User: The target is isopropylmalate synthase from Bacillales: MNQMELVRFFMSASDADIQRFMRKKTGIELSLQEIQQLRPLLAGANMSWLLSGVPKDVLKRVDKVIGKEKRKQLMNLLN
The starting antibody Fv, numbered sequentially along each chain, is: VH: EVQLVESGGGLVQPGGSLRLSCAASGFLSDAAMETWVRQAPGKGLEWVSYILVRNGKIYYADSVKGRFTISRDNSKNTLYLQMNSLRAEDTAVYYCARMEKQDDGSISEVWGQGTLVTVSS VL: DIQMTQSPSSLSASVGDRVTITCQASQDVFNILNWYQQKPGKAPKLLIYDATSLETGVPSRFSGSGSGTDFTFTISSLQPEDIATYYCQQLLSVPRTFGQGTKVEIK

Here is the predicted structure of the unmutated complex.
């Protein structure tokens, strides 16, 4: 699964389905509240994210929701 | 201005190999994606493979997986496509393309002129 | 794989006409869709990225709209130099599939 496919999944699936998928496929535990807070941060994804990576200001916002360690685990799985 | 020049095309028998090169010149951004796209005679465009310059991630079309290898020589700013176990259906003009994010956030893309690969007995 | 279906496959129009080409994705591709122009004997050229954004230097008569699965490419006033085949491409998923193309001719 590439980075943009994961964004599509977060924007289109239910909170519970996202939580179950992330646990099963990646081992990453996300609460329903964390998923709800992450979704709007990902809504701005575009071609620029593909070319240059997730913007630093978006990464800082993600860190405030799930913490740096969980964010690093997620980014490592997408690379 | 960025320019791309492909080379390495030619006539080859089924089962043979060719290596395509795509030399880039000009000022190059690291926020880039380099792509191989092919076009069979009289047909539409088919995506073959790409590499993300920033992290080296590589992806292939299923039709070429295991037979084609994309690679990049960063010191020469040259993209390669090693094509092994060639088949008649690989006959096409092969284009390289480079998509870049510019300093102002806009996206640009340049294409090479294409190089013809003919796979025939 | 995500299939991209263009309509029409070909069209013929007069100089000055408004031309509309549609592209339908088999799955949601959000706005991660490009439009290309390929003139006879030449390499493709990017016109529009992220569904609606014009590449620098592309004439303003070209435009794109849509998101999700339904996309439209418009030439507001067709010019003789616009004779080409136009392709949409989704870049959300691998493989990065193109539509089958739309050939545009002048009457």
């Amino acid at each position: 699964m590439n980075q943009m496919e994961l964004v599509r999944f977060f924007m289109s699936a239910s909170d519970a389905d996202i939580q179950r998928f992330m646990r099963k496929k990646t081992g990453i535990e996300l609460s329903l509240q964390e998923i709800q807070q992450l979704r709007p941060l990902l809504a701005g994804a575009n071609m620029s994210w593909l070319l240059s990576g997730v913007p630093k200001d978006v990464l800082k916002r993600v860190d405030k929701v799930i913490g740096k360690e969980k964010r690093k685990q997620l980014m490592n799985l997408l690379n | 201005e960025v320019q791309l020049v492909e080379s390495g095309g030619g006539l080859v028998q089924p089962g043979g190999s060719l290596r395509l090169s795509c030399a880039a010149s000009g000022f190059l951004s690291d926020a880039a994606m380099e792509t191989w796209v092919r076009q069979a005679p009289g047909k539409g465009l088919e995506w073959v493979s790409y590499i993300l310059v920033r992290n080296g991630k590589i992806y292939y079309a299923d039709s070429v997986k295991g037979r084609f290898t994309i690679s990049r020589d960063n010191s020469k700013n040259t993209l390669y496509l090693q094509m092994n176990s060639l088949r008649a259906e690989d006959t096409a003009v092969y284009y390289c393309a480079r998509m870049e994010k510019q300093d102002d956030g806009s996206i640009s893309e340049v294409w090479g002129q294409g190089t013809l690969v003919t796979v025939s007995s | 794989d995500i299939q991209m279906t263009q309509s029409p496959s070909s069209l013929s129009a007069s100089v000055g006409d408004r031309v509309t080409i549609t592209c339908q994705a088999s799955q949601d591709v959000f706005n991660i869709l490009n439009w290309y122009q390929q003139k006879p004997g030449k390499a493709p050229k990017l016109l529009i990225y992220d569904a609606t954004s014009l590449e620098t230097g592309v004439p303003s008569r070209f435009s794109g709209s849509g998101s999700g699965t339904d996309f439209t490419f418009t030439i507001s006033s067709l010019q003789p130099e616009d004779i080409a085949t136009y392709y949409c491409q989704q870049l959300l998923s691998v493989p990065r599939t193109f539509g089958q193309g739309t050939k545009v001719e002048i009457k």

Expert: All structures and binding changes here are a computational model's predictions, not experimental observations.

User: What happens with heavy-chain S106T plus light-chain F30R and L91N?

Expert: This variant is predicted to boost binding, so it becomes the template, the design that new replacements are made on and compared with. In CDR-L1, Phe30 lies against target Val7, Arg8 and Met11. Arg30 gives up Met11 but hydrogen-bonds to the backbone of target Ala43 and Ala45, suggesting that a long side chain with a donor tip suits this spot. Light-chain Asn91 touches target Met47 as leucine does, and heavy-chain 106 has no lasting contact either way. The replacements arrive together, so none can be credited alone.

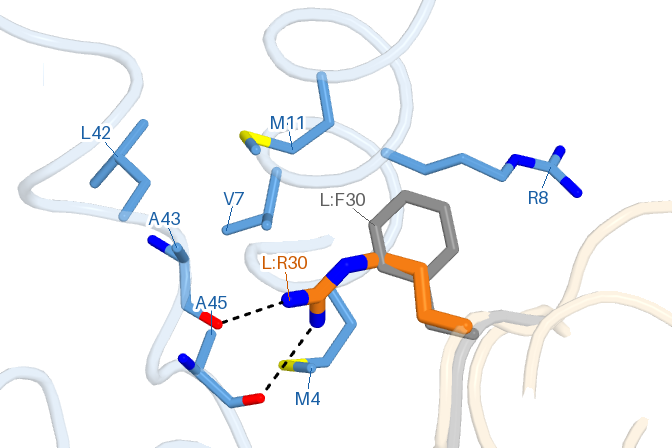
Light-chain F30R is shown near target Val7, Arg8, Ala43 and Ala45, with the old side chain gray, the new one orange and target residues blue. In every panel, a dashed line is a polar contact in that particular model; the discussion ignores those that don't recur across predictions.

User: What about light-chain V94T and R96Y?

Expert: The modelled interaction gets stronger, and this variant becomes the template. In CDR-L3, Arg96 only grazes target Met47 and Leu50, whereas Tyr96 rests against Leu50. An aromatic ring is plausibly a better neighbor for leucine than a charged group. Heavy-chain Met33 also gains contact with that leucine, while light-chain 94 stays at the fringe, near target Asn2.

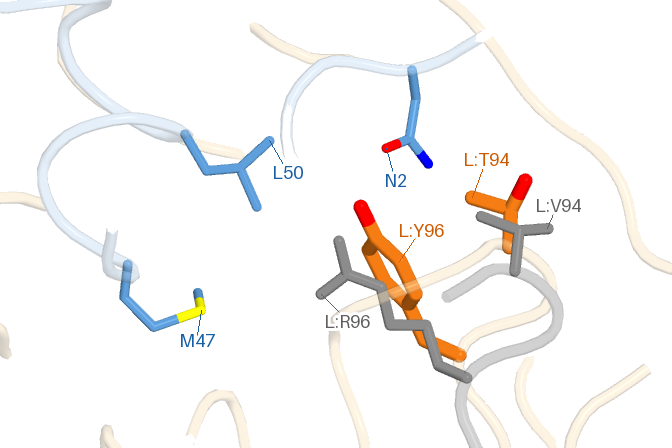
Light-chain R96Y and V94T are shown with target Asn2, Met47 and Leu50.

User: And heavy-chain A31V and R54Y with light-chain R30Q?

Expert: Binding is predicted to diminish sharply, so the template stays. Heavy-chain Val31 and Tyr54 both add contact with target Leu51, but Tyr54 lacks arginine's hydrogen bonds to the backbone of target Leu50 and Asn79. The shorter light-chain Gln30 loses the bonds to target Ala43 and Ala45. Extra packing apparently cannot replace these arginines' reach to the backbone.

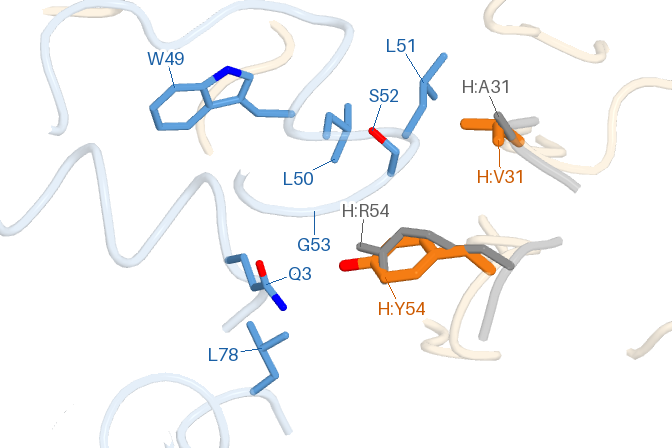
Heavy-chain R54Y and A31V are shown with target Leu50, Leu51, Ser52 and Gly53.

User: How do heavy-chain K101P and light-chain D50Q fare?

Expert: By the model, this variant is much less likely to bind. In CDR-H3, Lys101 hydrogen-bonds to target Ser48 and Ser52. Proline has no donor and keeps only the contact with target Leu51, a likely cost. Light-chain Gln50 retains aspartate's bond to the target Met47 backbone but no longer touches Asn46.

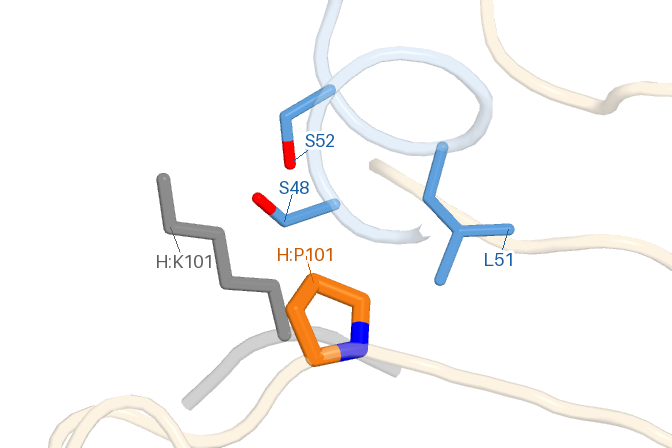
Heavy-chain K101P is shown with target Ser48, Leu51 and Ser52.

User: What do heavy-chain I107W and light-chain I32S do?

Expert: They weaken the modelled interaction greatly. Heavy-chain Trp107 keeps isoleucine's contacts with target Met47 and Leu51 and adds Ser48. Light-chain Ile32, however, nestles against target Met4, Asn46 and Met47, and the small, polar Ser32 holds none of them. Lost nonpolar cover may be responsible, though the bulky tryptophan could contribute.

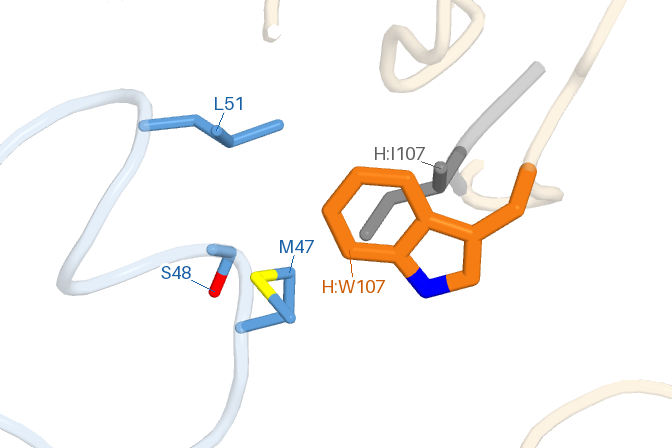
Heavy-chain I107W is shown with target Met47, Ser48 and Leu51.

User: Suppose the light chain takes D50N, L92V and Y96W?

Expert: That is predicted to diminish binding. Asn50 and Trp96 keep their predecessors' contacts, so the visible difference is at 92. Leu92 spans target Met4, Glu5 and Arg8, and its backbone hydrogen-bonds to Asn2, while the shorter valine reaches only Arg8. Heavy-chain Met33 and Met99 also come away from target Leu50 and Met47, respectively.

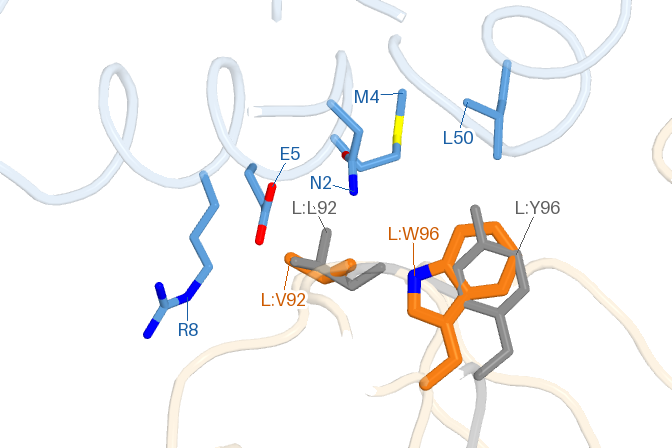
Light-chain L92V and Y96W are shown with target Met4, Glu5, Arg8 and Leu50.

User: What about light-chain I32L and S93R?

Expert: The model makes this variant less likely to bind. Leu32 keeps target Met4 and Asn46 but loses Met47. Arg93 trades serine's hydrogen bond to target Glu5 for a salt bridge, but also puts positive charge near target Arg8. Repulsion there may offset the new attraction.

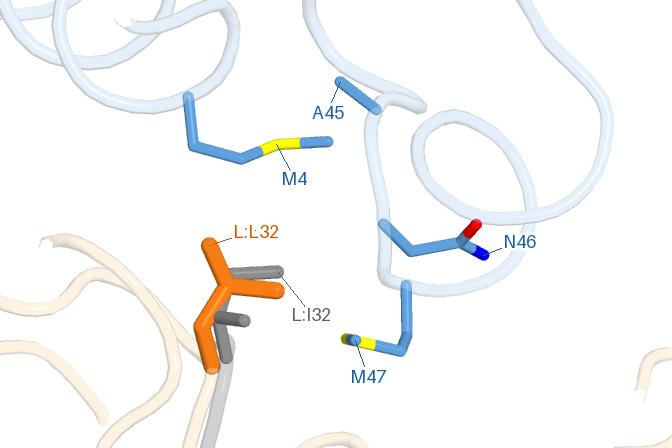
Light-chain I32L is shown with target Met4, Asn46 and Met47.

User: And heavy-chain Y50M with light-chain D28G?

Expert: The modelled interaction gets far weaker. Light-chain Asp28 lies against target Arg8 and bonds to it through its own backbone, whereas the flexible, uncharged Gly28 scarcely reaches it. Heavy-chain 50 has little target contact with either side chain, yet heavy-chain Arg54 and Tyr59 lose their bonds to target Asn79. The tyrosine at 50 may support its neighbors indirectly.

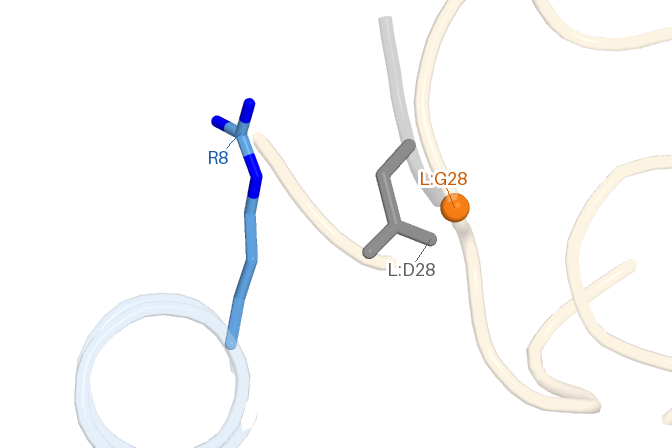
Light-chain D28G is shown with target Arg8.

User: How about heavy-chain Y59F and light-chain L92I?

Expert: Predicted binding diminishes. Heavy-chain Tyr59 hydrogen-bonds to target Asn79, and phenylalanine, lacking the hydroxyl, makes no lasting contact. Light-chain Ile92 keeps target Met4 and Arg8 but loses Glu5 and the bond to Asn2. Either the hydroxyl or leucine's shape could matter.

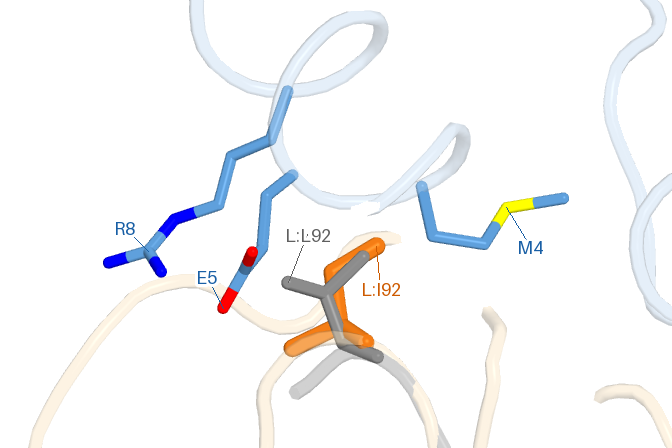
Light-chain L92I is shown with target Met4, Glu5 and Arg8.

User: What comes of heavy-chain M33Y, N55L and Y59E?

Expert: This variant is much less likely to bind, by the model, and its placement is too uncertain to read new contacts. In the template, heavy-chain Met33 meets target Leu50, Asn55 brushes target Asn79, and Tyr59 bonds to it. A rigid ring at 33 might crowd the leucine, but that is conjecture.

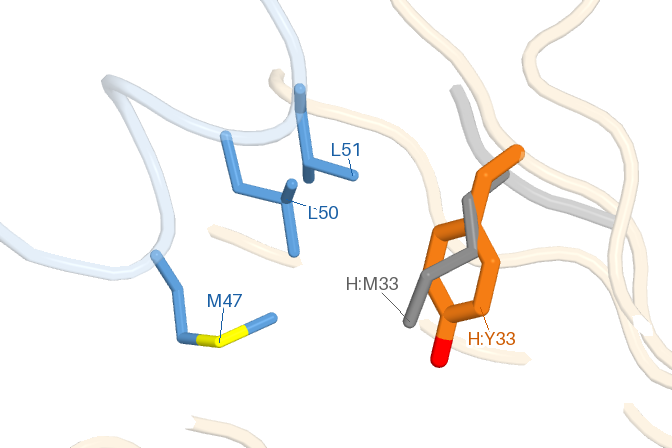
Heavy-chain M33Y, laid onto the template's pose, is shown with target Met47, Leu50 and Leu51.

User: And light-chain N31T, L92F and S93W?

Expert: A large loss of binding is predicted. Phe92 adds target Val7 but loses Glu5 and the bond to Asn2. Trp93 lies against target Glu5 and Arg8 without serine's hydrogen bond, and Thr31 drops a faint contact with target Ala45. Light-chain Asp28 also loses target Arg8, suggesting that the large rings disturb the fit around that helix.

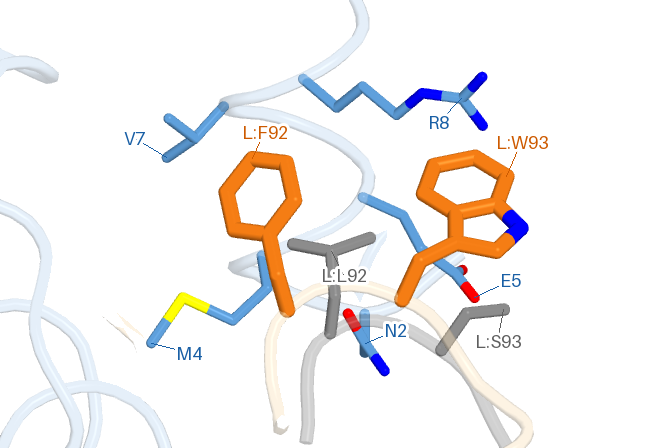
Light-chain L92F and S93W are shown with target Met4, Glu5, Val7 and Arg8.

User: What happens with heavy-chain K57Y and light-chain N91Y?

Expert: The modelled interaction weakens greatly. Heavy-chain Tyr57 touches target Asn79 as lysine does, and light-chain Tyr91 keeps target Met47 while adding a bond to its backbone. Those contacts don't explain the outcome. Nearby, heavy-chain Arg54 and Tyr59 lose their bonds to Asn79, so the added bulk may shift the fit.

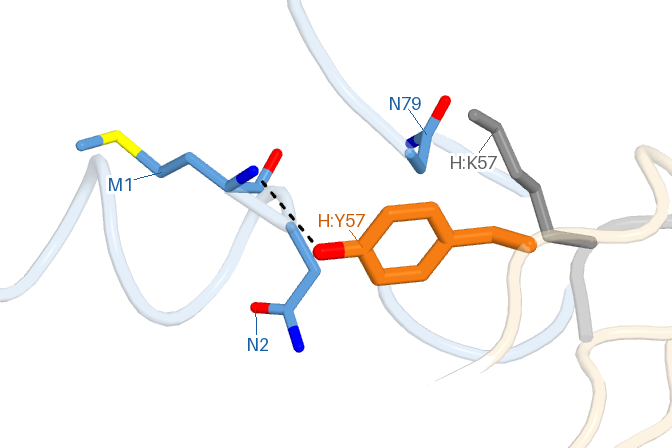
Heavy-chain K57Y is shown with target Met1, Asn2 and Asn79.

User: What about light-chain R30H and S93A?

Expert: Together they are predicted to diminish binding sharply. His30 still bonds to the target Ala43 backbone but loses Ala45, Val7 and Arg8, apparently lacking arginine's reach. Ala93 touches target Arg8 but has no hydroxyl to offer Glu5, although light-chain Thr94 picks up a bond to that glutamate.

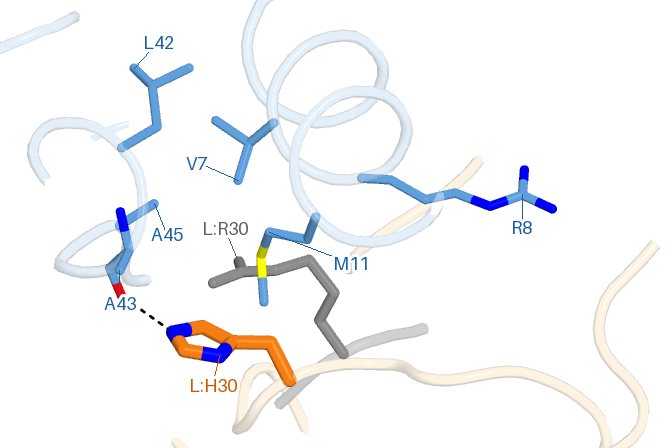
Light-chain R30H is shown with target Val7, Arg8, Ala43 and Ala45.

User: And heavy-chain L52F and Y59H with light-chain Q27E?

Expert: By the model, binding becomes less likely. Heavy-chain Phe52 keeps target Leu50 and adds Asn2, and light-chain Glu27 turns a glancing contact with target Arg8 into a salt bridge. But heavy-chain His59 misses target Asn79, and Arg54 in the same loop loses its bonds to the target backbone. Those losses seem to outweigh the gains.

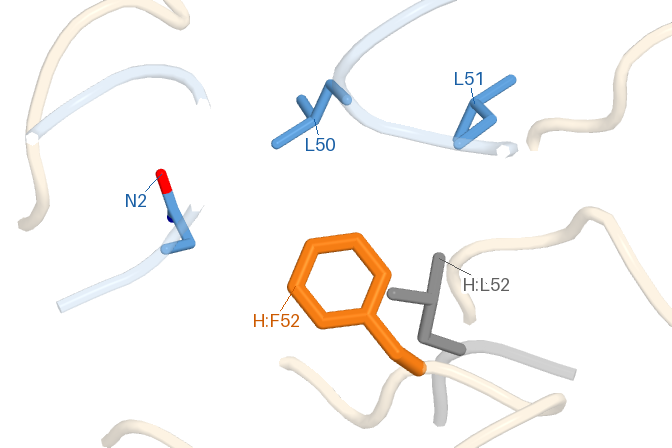
Heavy-chain L52F is shown with target Asn2, Leu50 and Leu51.

User: How do heavy-chain N55T and K57L fare?

Expert: The modelled interaction gets weaker. Thr55 brushes target Asn79 just as asparagine does, while Leu57 touches target Asn2 instead of lysine's partner, Asn79. Heavy-chain Arg54 swaps its bonds to the target Leu50 and Asn79 backbone for bonding at Ser52. CDR-H2 appears to sit less well against the target's C-terminus.

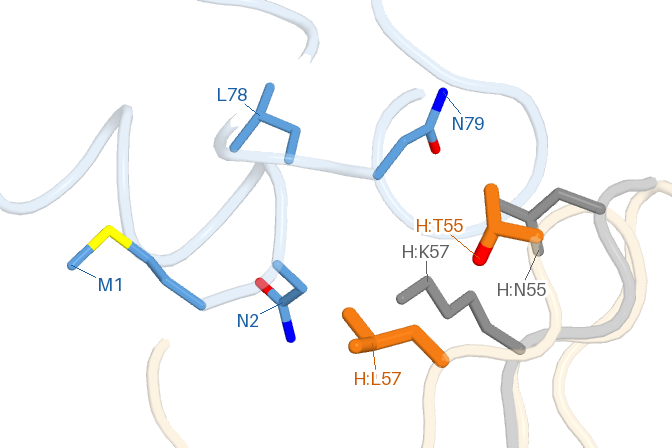
Heavy-chain K57L and N55T are shown with target Asn2, Leu78 and Asn79.

User: What about heavy-chain Y50L with light-chain D50I and N91G?

Expert: Predicted binding falls steeply, and the model finds no reliable arrangement for the complex. In the template, light-chain Asp50 and Asn91 both meet target Met47, while heavy-chain Tyr50 has no lasting target contact. Isoleucine cannot reproduce aspartate's hydrogen bond and glycine has no side chain to pack, so the Met47 site may be undermined.

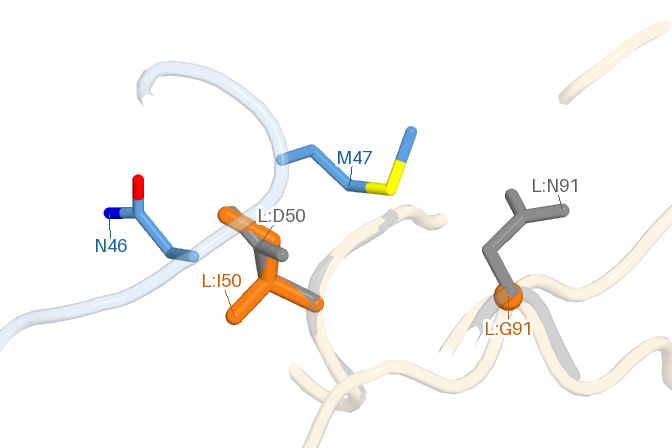
Light-chain D50I and N91G, laid onto the template's pose, are shown with target Asn46 and Met47.

User: And heavy-chain A31V with Y59L?

Expert: The model makes this variant far less likely to bind. Val31 again adds target Leu51 to alanine's contact with Ser52. Leu59 only skims target Asn79, without tyrosine's hydrogen bond, and heavy-chain Arg54 loses its bonds to the target backbone. As before, nonpolar contact seems a poor exchange for these polar links.

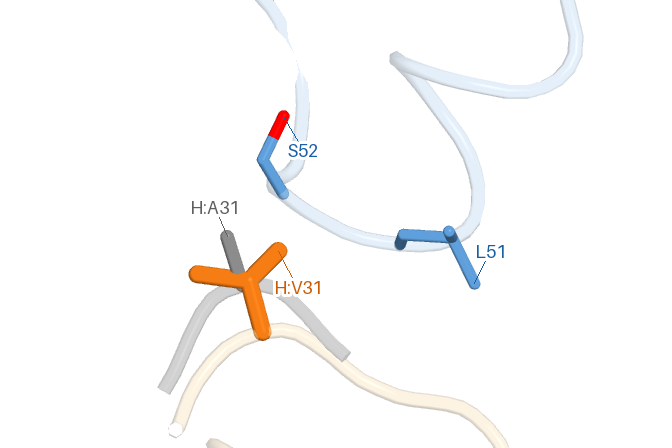
Heavy-chain A31V is shown with target Leu51 and Ser52.

User: What do light-chain D28N, D50T and L92V do?

Expert: They are predicted to diminish binding greatly. Asn28 hardly reaches target Arg8, perhaps for want of aspartate's charge. Thr50 loses target Asn46 and Met47. Val92 keeps target Arg8 and gains a backbone-to-backbone bond with Glu5, but gives up Met4 and Asn2. The light chain's hold appears to loosen in each of its loops.

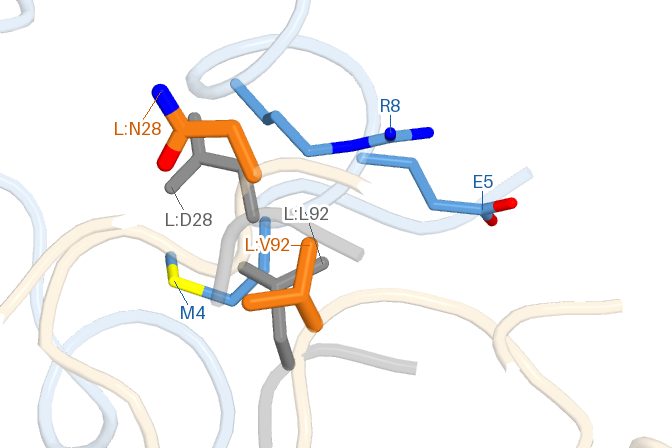
Light-chain L92V and D28N are shown with target Met4, Glu5 and Arg8.

User: Which design is best overall?

Expert: It is the template carrying heavy-chain S106T and light-chain F30R, L91N, V94T and R96Y. It is predicted to bind far more strongly than the starting design, and its interface is modelled with confidence.

Its sequence is: VH: EVQLVESGGGLVQPGGSLRLSCAASGFLSDAAMETWVRQAPGKGLEWVSYILVRNGKIYYADSVKGRFTISRDNSKNTLYLQMNSLRAEDTAVYYCARMEKQDDGTISEVWGQGTLVTVSS VL: DIQMTQSPSSLSASVGDRVTITCQASQDVRNILNWYQQKPGKAPKLLIYDATSLETGVPSRFSGSGSGTDFTFTISSLQPEDIATYYCQQNLSTPYTFGQGTKVEIK

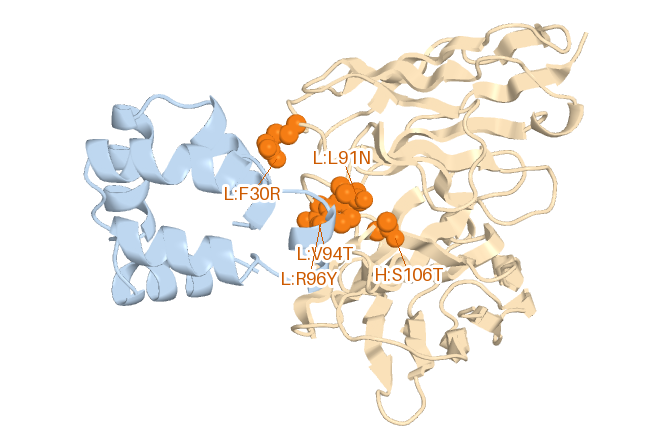
The final complex is shown with the target pale blue, the binder pale orange and the side chains that differ from the start as orange spheres.

User: What does this target want from a binder?

Expert: The predictions favor nonpolar cover over target Met47, Leu50 and Leu51. That comes from heavy-chain Met33, Leu52, Met99 and Ile107 and light-chain Ile32 and Tyr96, with light-chain Asn91 also resting on Met47.

Around that patch, they favor well-placed hydrogen bonds. Long donors at light-chain Arg30 and heavy-chain Arg54 reach the target backbone, and heavy-chain Lys101 reaches target Ser48 and Ser52. Heavy-chain Tyr59 bonds to target Asn79, with Lys57 alongside, and light-chain Asp50 bonds to the target Met47 backbone. At the target's N-terminal helix, the preferred set is light-chain Leu92 against Met4, a small hydroxyl at Ser93 for Glu5, and Asp28 beside Arg8.

The predictions disfavor shortening the long donors, removing those hydroxyls, shrinking light-chain Ile32 or Leu92, and putting large rings at light-chain 91 to 93. A new salt bridge or extra packing does not ensure stronger predicted binding when existing bonds are lost. Because every variant combines replacements, these preferences are inferences about each position.